# Designing a minibinder for a Buchnera deaminase

The target is 2-iminobutanoate/2-iminopropanoate deaminase from Buchnera aphidicola.

Target sequence: MKNIKSSNKEIKIYGPYAPYIKSGNLLYISGQIPIDNKNKFIPKNISEQTCLSLKNIKNILNINNLCMKHIIKTTIFTTKLEQLKEINLSYSNFFKKYTNLYPTRSCVGVLNLPKNVLIEIEVIASYK

Starting binder sequence: SSARERKAEVLSQLFDELGRDYDDVVAYARGKRDLSPAQRARARAKISSPKFRRLYREYRRLSREAGLPIQDDLDEIGHLL

Here is the predicted structure of the unmutated complex.
Amino acid sequence: MKNIKSSNKEIKIYGPYAPYIKSGNLLYISGQIPIDNKNKFIPKNISEQTCLSLKNIKNILNINNLCMKHIIKTTIFTTKLEQLKEINLSYSNFFKKYTNLYPTRSCVGVLNLPKNVLIEIEVIASYK
Amino acid sequence: SSARERKAEVLSQLFDELGRDYDDVVAYARGKRDLSPAQRARARAKISSPKFRRLYREYRRLSREAGLPIQDDLDEIGHLL
């Protein structure tokens, strides 16, 4: 697996997937788990995990000249679907800082996620 | 950090300054007629702030230095600055 993006400078790929790909007017961002990339910290509760996954997404959007308002679709994977209220509160508090309109969304329960996190969020964003 | 990374940091701050007013500020820059007087006043105040203007100049400078494009909505706003 090599750098599969355009000629822009990118850090090396850590696994058999790209962190993001531009295709046409769309930016596809790989699912973000709630790990702090500097110190590898993973918050324990799902509210903080939701916020950190969204922050990691925001950083990737900003690198690509976009912000949270440009997201058109989110997909939430969680091992704790019974905590959807906490997820929704953290999610809405994050998004309303940047937009009056939420993107389309799917939220599904899964058995396990990498590094035993409680949530993973992937997004599609649009330049138009 | 690289110019691309520095540009992204400045861009993050610009988007934070726009916040929930993003669409209203862009509509204001494009001369849209459907903004209320209050919406126009907030948009004008936002882009007139010294912090926003400083960040915008730095965003343009870093974009040129890195050979990277200006985001379309921010380019529209720039016509008022």
């Amino acid at each position: 697996m090599k750098n599969i993006k355009s000629s822009n400078k990118e850090i090396k790929i850590y696994g058999p997937y790209a962190p993001y790909i531009k295709s046409g007017n769309l930016l596809y961002i790989s699912g973000q788990i709630p790990i702090d990339n500097k110190n590898k910290f993973i918050p324990k509760n799902i509210s903080e995990q939701t916020c950190l996954s969204l922050k990691n997404i925001k950083n990737i959007l900003n690198i690509n000249n976009l912000c949270m308002k440009h997201i058109i679709k989110t997909t939430i994977f969680t091992t704790k679907l019974e905590q959807l209220k906490e997820i929704n509160l953290s999610y809405s508090n994050f998004f309303k800082k940047y937009t009056n309109l939420y993107p389309t969304r799917s939220c599904v329960g899964v058995l396990n996620l990498p590094k035993n996190v409680l949530i993973e969020i992937e997004v599609i964003a649009s330049y138009k | 950090s690289s110019a691309r990374e520095r540009k992204a940091e400045v861009l993050s701050q610009l988007f934070d300054e726009l916040g929930r007013d993003y669409d209203d500020v862009v509509a204001y820059a494009r001369g849209k007629r459907d903004l209320s007087p209050a919406q126009r006043a907030r948009a004008r105040a936002k882009i007139s702030s010294p912090k926003f203007r400083r960040l915008y100049r730095e965003y343009r400078r870093l974009s040129r230095e890195a050979g990277l494009p200006i985001q379309d909505d921010l380019d529209e706003i720039g016509h008022l600055l």

All structures and binding effects described here come from computer predictions, not laboratory measurements.

1. Q: What do Lys7→Ile and Asp16→Glu do in the binder's first helix? Lys7 only grazes target Asn65, while Asp16 forms a salt bridge with target Lys58 and a hydrogen bond with target Tyr98. A: The predicted effect is strongly negative, and the starting design remains the current lead. The candidate has no reliable placement on the target. Glutamate keeps the charge but may be too long to serve both partners, though the loss of Lys7 could also matter.

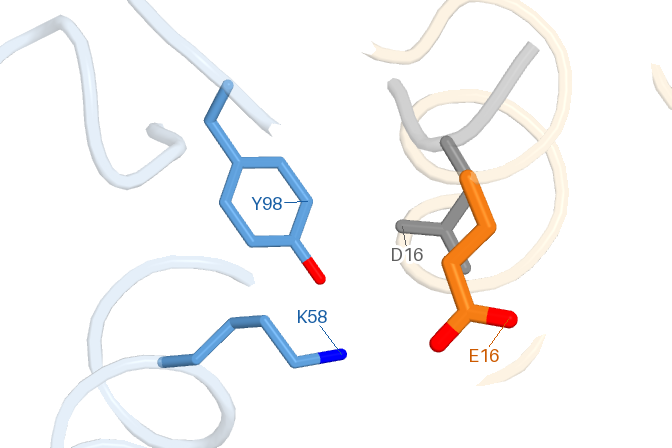
Asp16→Glu near target Lys58 and Tyr98, with the old side chain gray, the new one orange and target residues blue. Each close-up shows one of several predicted models, with close polar atoms joined by dashes; the description keeps to bonds found in a majority of the models.

2. Q: How does the same helix take Ala8→Asn and Phe15→Tyr? Ala8 sits against target Asn62 and Ile63, and Phe15 against target Leu66 and Cys67. A: This candidate ranks far lower and is dropped. Its binding position is uncertain. Both mutations add bulk and polarity, which may suit these close, largely nonpolar contacts poorly.

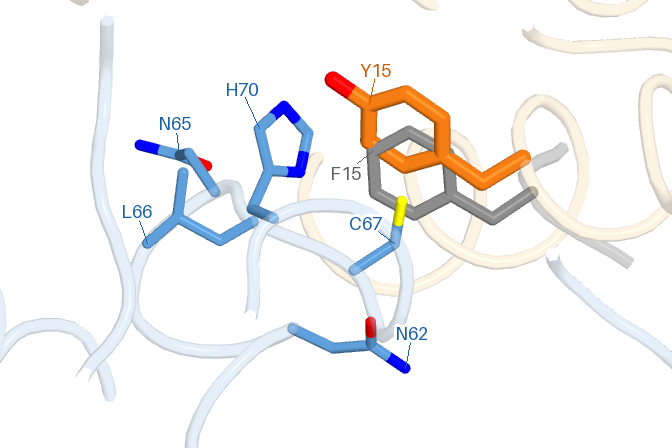
Phe15→Tyr with target Asn62, Asn65, Leu66, Cys67 and His70.

3. Q: What about Asp16→Asn with Pro69→Ala? Asp16 links target Lys58 and Tyr98, while Pro69, in a binder loop, makes a backbone hydrogen bond to target Asn65. A: The pair is predicted to bind much worse and is discarded. No dependable complex emerges. Asparagine cannot form a salt bridge, and alanine may loosen a loop that proline stiffened.

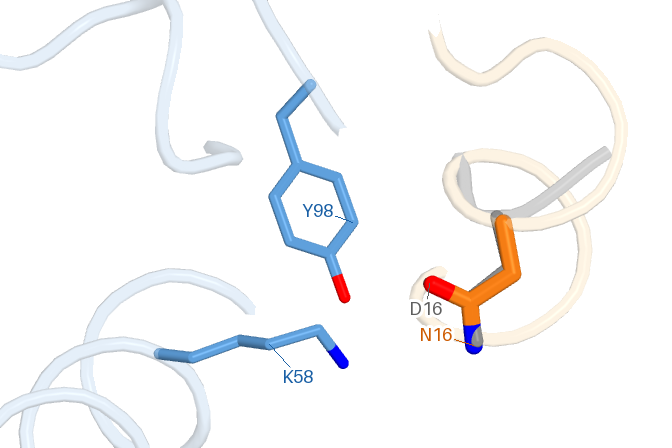
Asp16→Asn laid onto the earlier design's pose, near target Lys58 and Tyr98.

4. Q: What follows from two loop mutations, Arg20→Gln and Gln71→Asn? Arg20 rests against target Lys96 and Lys97. Gln71 lies against target Asn65 and hydrogen bonds to target His70. A: The predicted effect is strongly positive, and both mutations enter the current lead. Gln20 hydrogen bonds to the backbone of target Lys96, and Asn71 to that of target Asn65, although binder Tyr22 loses its contact with target Cys67 and its hydrogen bond to His70. Removing a positive charge beside two lysines plausibly helps, as might the new backbone bonds, but the credit cannot be divided.

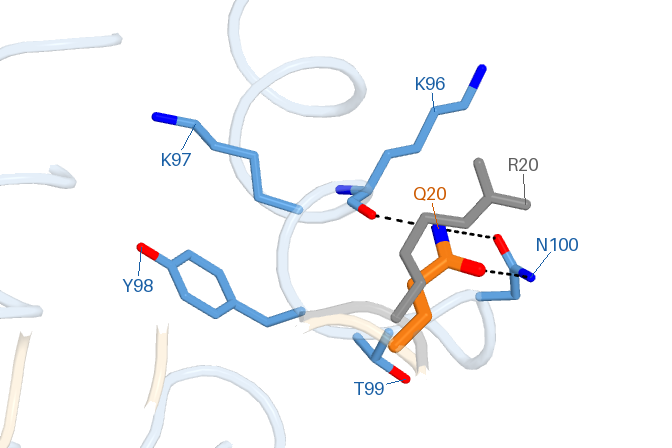
Arg20→Gln beside target Lys96, Lys97, Tyr98, Thr99 and Asn100.

5. Q: Where do Pro69→Leu and the reversal Asn71→Gln leave the design? Both existing residues hydrogen bond to target Asn65, Pro69 through its own backbone and Asn71 through the target's. A: The candidate ranks lower, so the current lead stays. Leu69 only brushes Asn65, and Gln71 leans on it without a hydrogen bond. Binder Lys7 and Tyr59 also lose their bonds to Asn65, suggesting that the loop helps organize a wider network there.

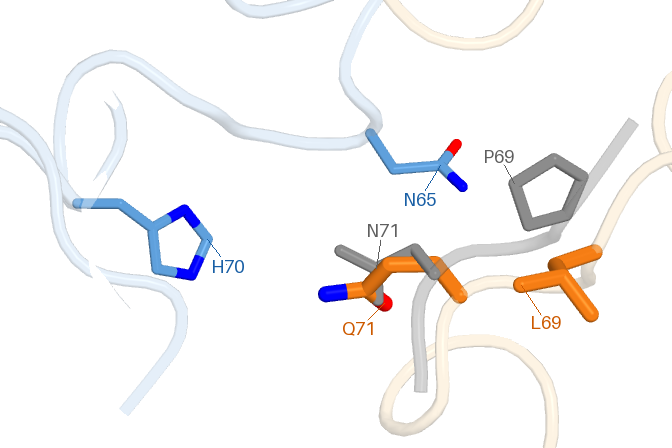
Asn71→Gln and Pro69→Leu near target Asn65 and His70.

6. Q: What happens with Asp16→Ala and Pro69→Glu? In the current lead, Asp16 hydrogen bonds to target Tyr98, and the Pro69 backbone to target Asn65. A: Predicted binding is much worse, and neither mutation is kept. The model cannot place this binder with confidence. Alanine has no side-chain group to bond with Tyr98, and replacing proline may again unsettle the loop.

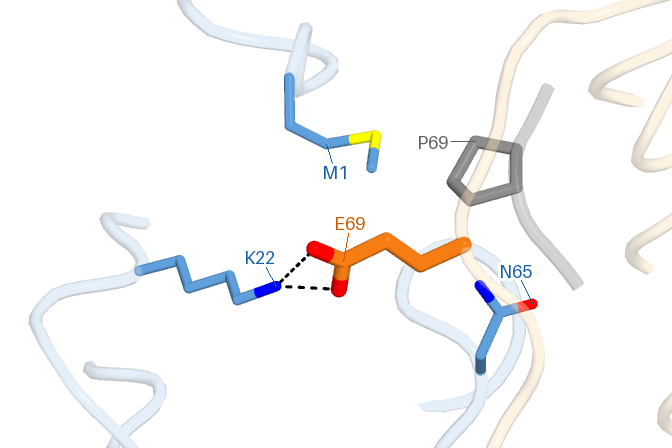
Pro69→Glu with target Met1, Lys22 and Asn65.

7. Q: How do Phe15→Met and Leu68→Glu fare? Phe15 contacts target Leu66 and Cys67, whereas the binder's loop residue Leu68 has no lasting target contact. A: They rank far below the current lead and are set aside. The arrangement of the complex is unresolved. Methionine is hydrophobic but may not reproduce the fit of a flat, rigid ring, and a charge at 68 could disturb the binder itself.

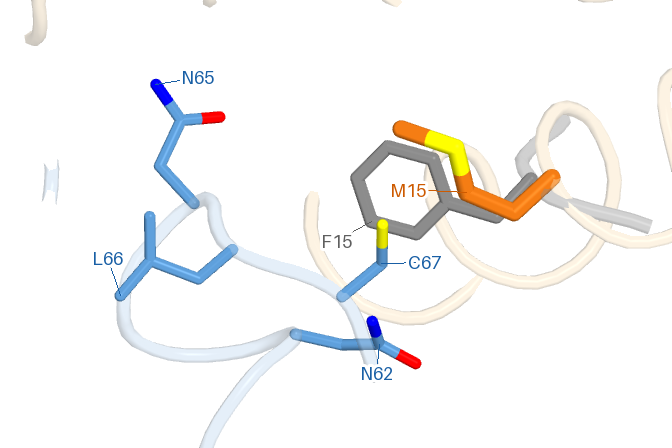
Phe15→Met near target Asn62, Asn65, Leu66 and Cys67.

8. Q: What is the effect of Leu68→Lys with Asn71→Val? Leu68 makes no steady contact with the target, and Asn71 bonds to the backbone of target Asn65. A: The predicted effect is strongly negative, leaving the current lead in place. Lys68 finds no regular partner, and Val71 touches Asn65 but has no polar side chain to bond with it. Binder Arg4, Ala8 and Tyr22 lose packing against target Ile63, Asn62 and His70, respectively, which suggests that the whole binder sits differently.

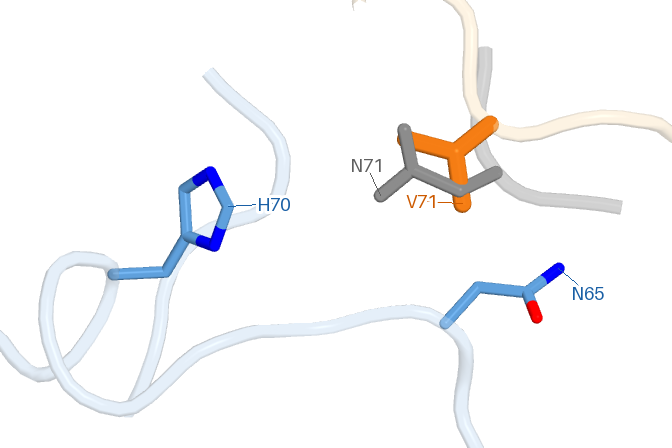
Asn71→Val beside target Asn65 and His70.

9. Q: What do the larger side chains of Tyr22→Trp and Ile70→Tyr bring? Tyr22, in the binder's second helix, lies against target Lys69 and His70. The loop residue Ile70 just reaches target Asn65. A: This candidate is predicted to bind much worse and goes no further. Trp22 keeps both contacts and adds target Cys67, while Tyr70 remains marginal. However, binder Leu11 loses target Asn62, and binder Tyr59 loses its hydrogen bond to Asn65. The added bulk may displace neighboring parts of the interface.

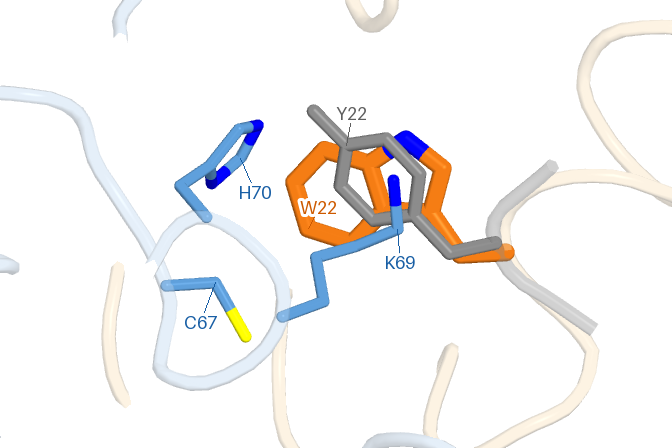
Tyr22→Trp with target Cys67, Lys69 and His70.

10. Q: And Gln20→Glu with Tyr22→Met? Gln20 bonds to the backbone of target Lys96, and Tyr22 rests on target Lys69 and His70. A: The pair ranks far lower and is not adopted. Glu20 makes a backbone-to-backbone hydrogen bond with target Lys97, and Met22 touches target Cys67 and Lys69 but not His70. Binder Asp23 gains a hydrogen bond to target Thr99, and binder Asp73 gains a salt bridge to Lys69 and a hydrogen bond to His70, while binder Lys7 loses its bond to target Asn65. With so many gains, the contacts do not readily explain the drop.

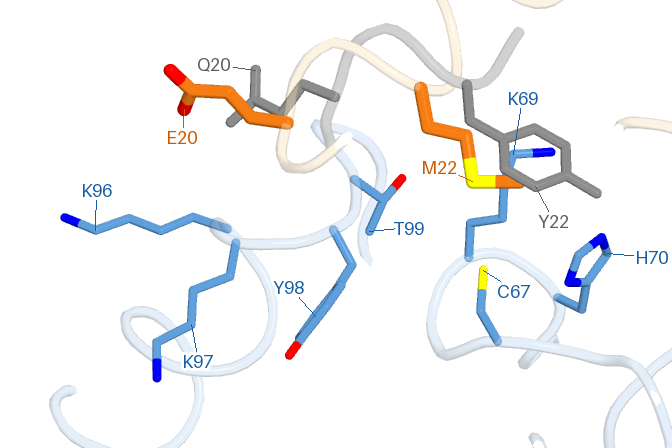
Gln20→Glu and Tyr22→Met among target Cys67, Lys69, His70 and Lys96 through Thr99.

11. Q: How does the first helix respond to Ala8→Ser and Asp16→Leu? Ala8 nestles against target Asn62 and Ile63, and Asp16 bonds to target Tyr98. A: The predicted effect is large and negative, so the current lead stands. No trustworthy binding mode appears. Every Asp16 replacement so far has fared badly, hinting that its short, charged side chain matters, although each came with a second mutation. Here, serine's hydroxyl may also be unwelcome beside Ile63.

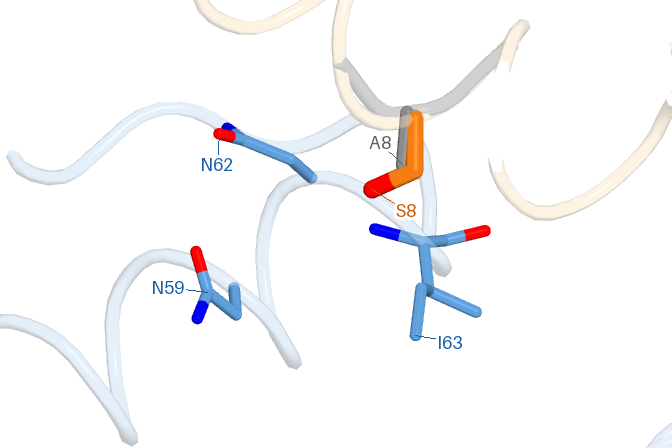
Ala8→Ser laid onto the earlier design's pose, near target Asn59, Asn62 and Ile63.

12. Q: What comes of Phe15→Val and Gln20→Tyr? Phe15 covers target Leu66 and Cys67, while Gln20 bonds to the backbone of target Lys96. A: The candidate is predicted to bind far worse and is dropped. Its position on the target is unclear. Valine is probably too short to replace the ring, and tyrosine is unlikely to reproduce the bond made by glutamine's amide.

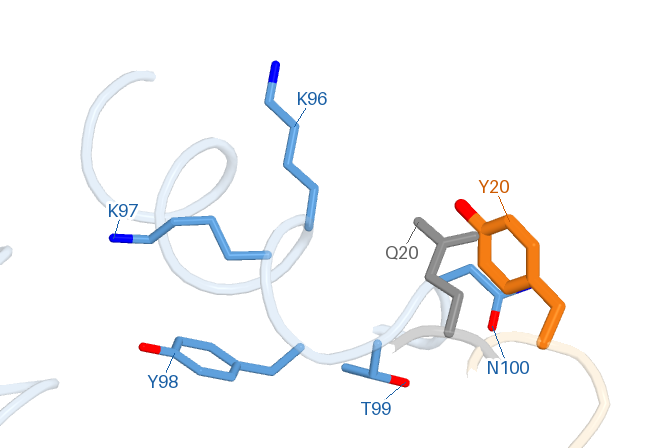
Gln20→Tyr beside target Lys96, Lys97, Tyr98, Thr99 and Asn100.

13. Q: What about the first-helix neighbors Leu11→Ser and Ser12→His? Leu11 lies against target Asn62 and Asn65, and Ser12 hydrogen bonds to target Lys58 and Asn62. A: Together they rank much lower, and the current lead is unchanged. The prediction settles on no convincing complex. Serine gives up most of leucine's packing surface, while histidine may crowd a spot that held a small residue.

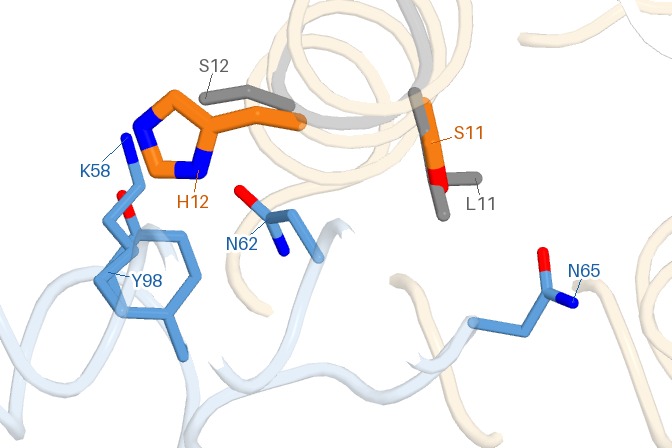
Ser12→His and Leu11→Ser laid onto the earlier design's pose, near target Lys58, Asn62, Asn65 and Tyr98.

14. Q: How do Leu11→Gln and Asp23→Leu compare with the current lead? Leu11 touches target Asn62 and Asn65, and Asp23, in the second helix, forms a salt bridge with target Lys69. A: Binding is predicted to be much worse, and both are discarded. The docking is again unreliable. Leucine cannot make the salt bridge, and position 11 may need a hydrophobic side chain despite facing polar residues.

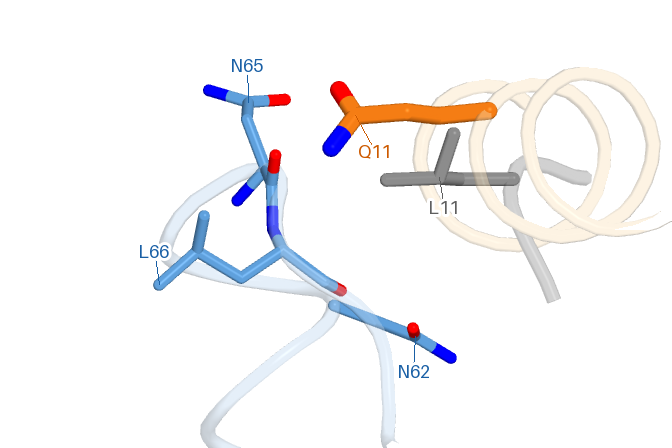
Leu11→Gln with target Asn62, Asn65 and Leu66.

15. Q: What does Phe15→Met do when paired with Leu68→Val? Phe15 sits on target Leu66 and Cys67, and Leu68 has no consistent target partner. A: This version ranks far lower and is not kept. It too lacks a credible placement. Since Met15 fares badly with either a charged or a hydrophobic replacement at 68, suspicion falls on the missing ring. Yet every Leu68 variant has also lost heavily, so that leucine may support the binder's own structure.

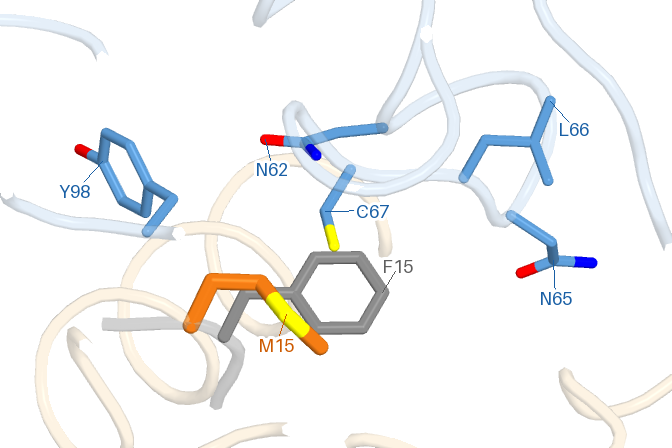
Phe15→Met near target Asn62, Asn65, Leu66, Cys67 and Tyr98.

16. Q: What results from Ser12→Gly and Glu17→Leu in the first helix? Ser12 hydrogen bonds to target Lys58 and Asn62, while Glu17 has no stable target contact. A: The predicted effect is positive, and this candidate becomes the current lead. Gly12 only skims Lys58 and Asn62, and Leu17 makes no steady contact, so these contacts do not explain the gain. Glycine might let the helix settle closer, or leucine might stabilize the binder, but neither is tested alone.

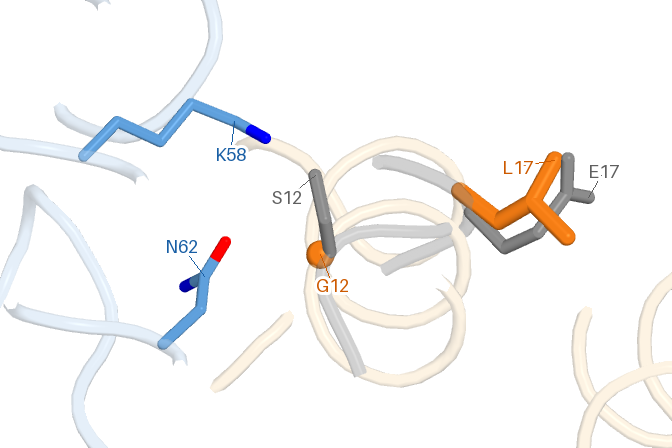
Ser12→Gly and Glu17→Leu, with target Lys58 and Asn62.

The best design overall is candidate 16, which carries Ser12→Gly, Glu17→Leu, Arg20→Gln and Gln71→Asn. It ranks far higher than the starting design, and its interface is predicted with confidence.

Final binder sequence: SSARERKAEVLGQLFDLLGQDYDDVVAYARGKRDLSPAQRARARAKISSPKFRRLYREYRRLSREAGLPINDDLDEIGHLL

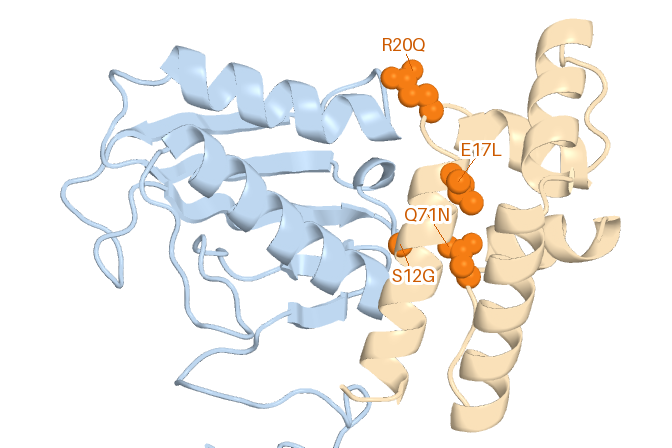
The final complex, with the target pale blue, the binder pale orange and side chains that differ from the start as orange spheres.

So what does this target want from a binder? Because mutations came in pairs, individual preferences remain inferences. Along the first helix, the predictions favor nonpolar packing: a small Ala8 against target Asn62 and Ile63, Leu11 against target Asn62 and Asn65, and the Phe15 ring against target Leu66 and Cys67. Position 12 appears to need little bulk and can do without serine's hydrogen bonds. In the second helix, Tyr22 rests on target Lys69 and His70.

Around this packing, the predictions favor well-placed polar groups. Binder Asp16 pairs with target Lys58 and Tyr98, Asp23 with target Lys69, and Arg4 with target Glu10. Neutral amides at binder positions 20 and 71 bond to the backbones of target Lys96 and Asn65, and binder Lys7 adds another bond to Asn65.

The predictions argue against polar residues at binder positions 8 and 11, bulk at 12, and replacing Phe15, Asp16 or Tyr22, even with close relatives. They also favor leaving the loop's Leu68 and Pro69 alone, although neither is a main contact in the final complex.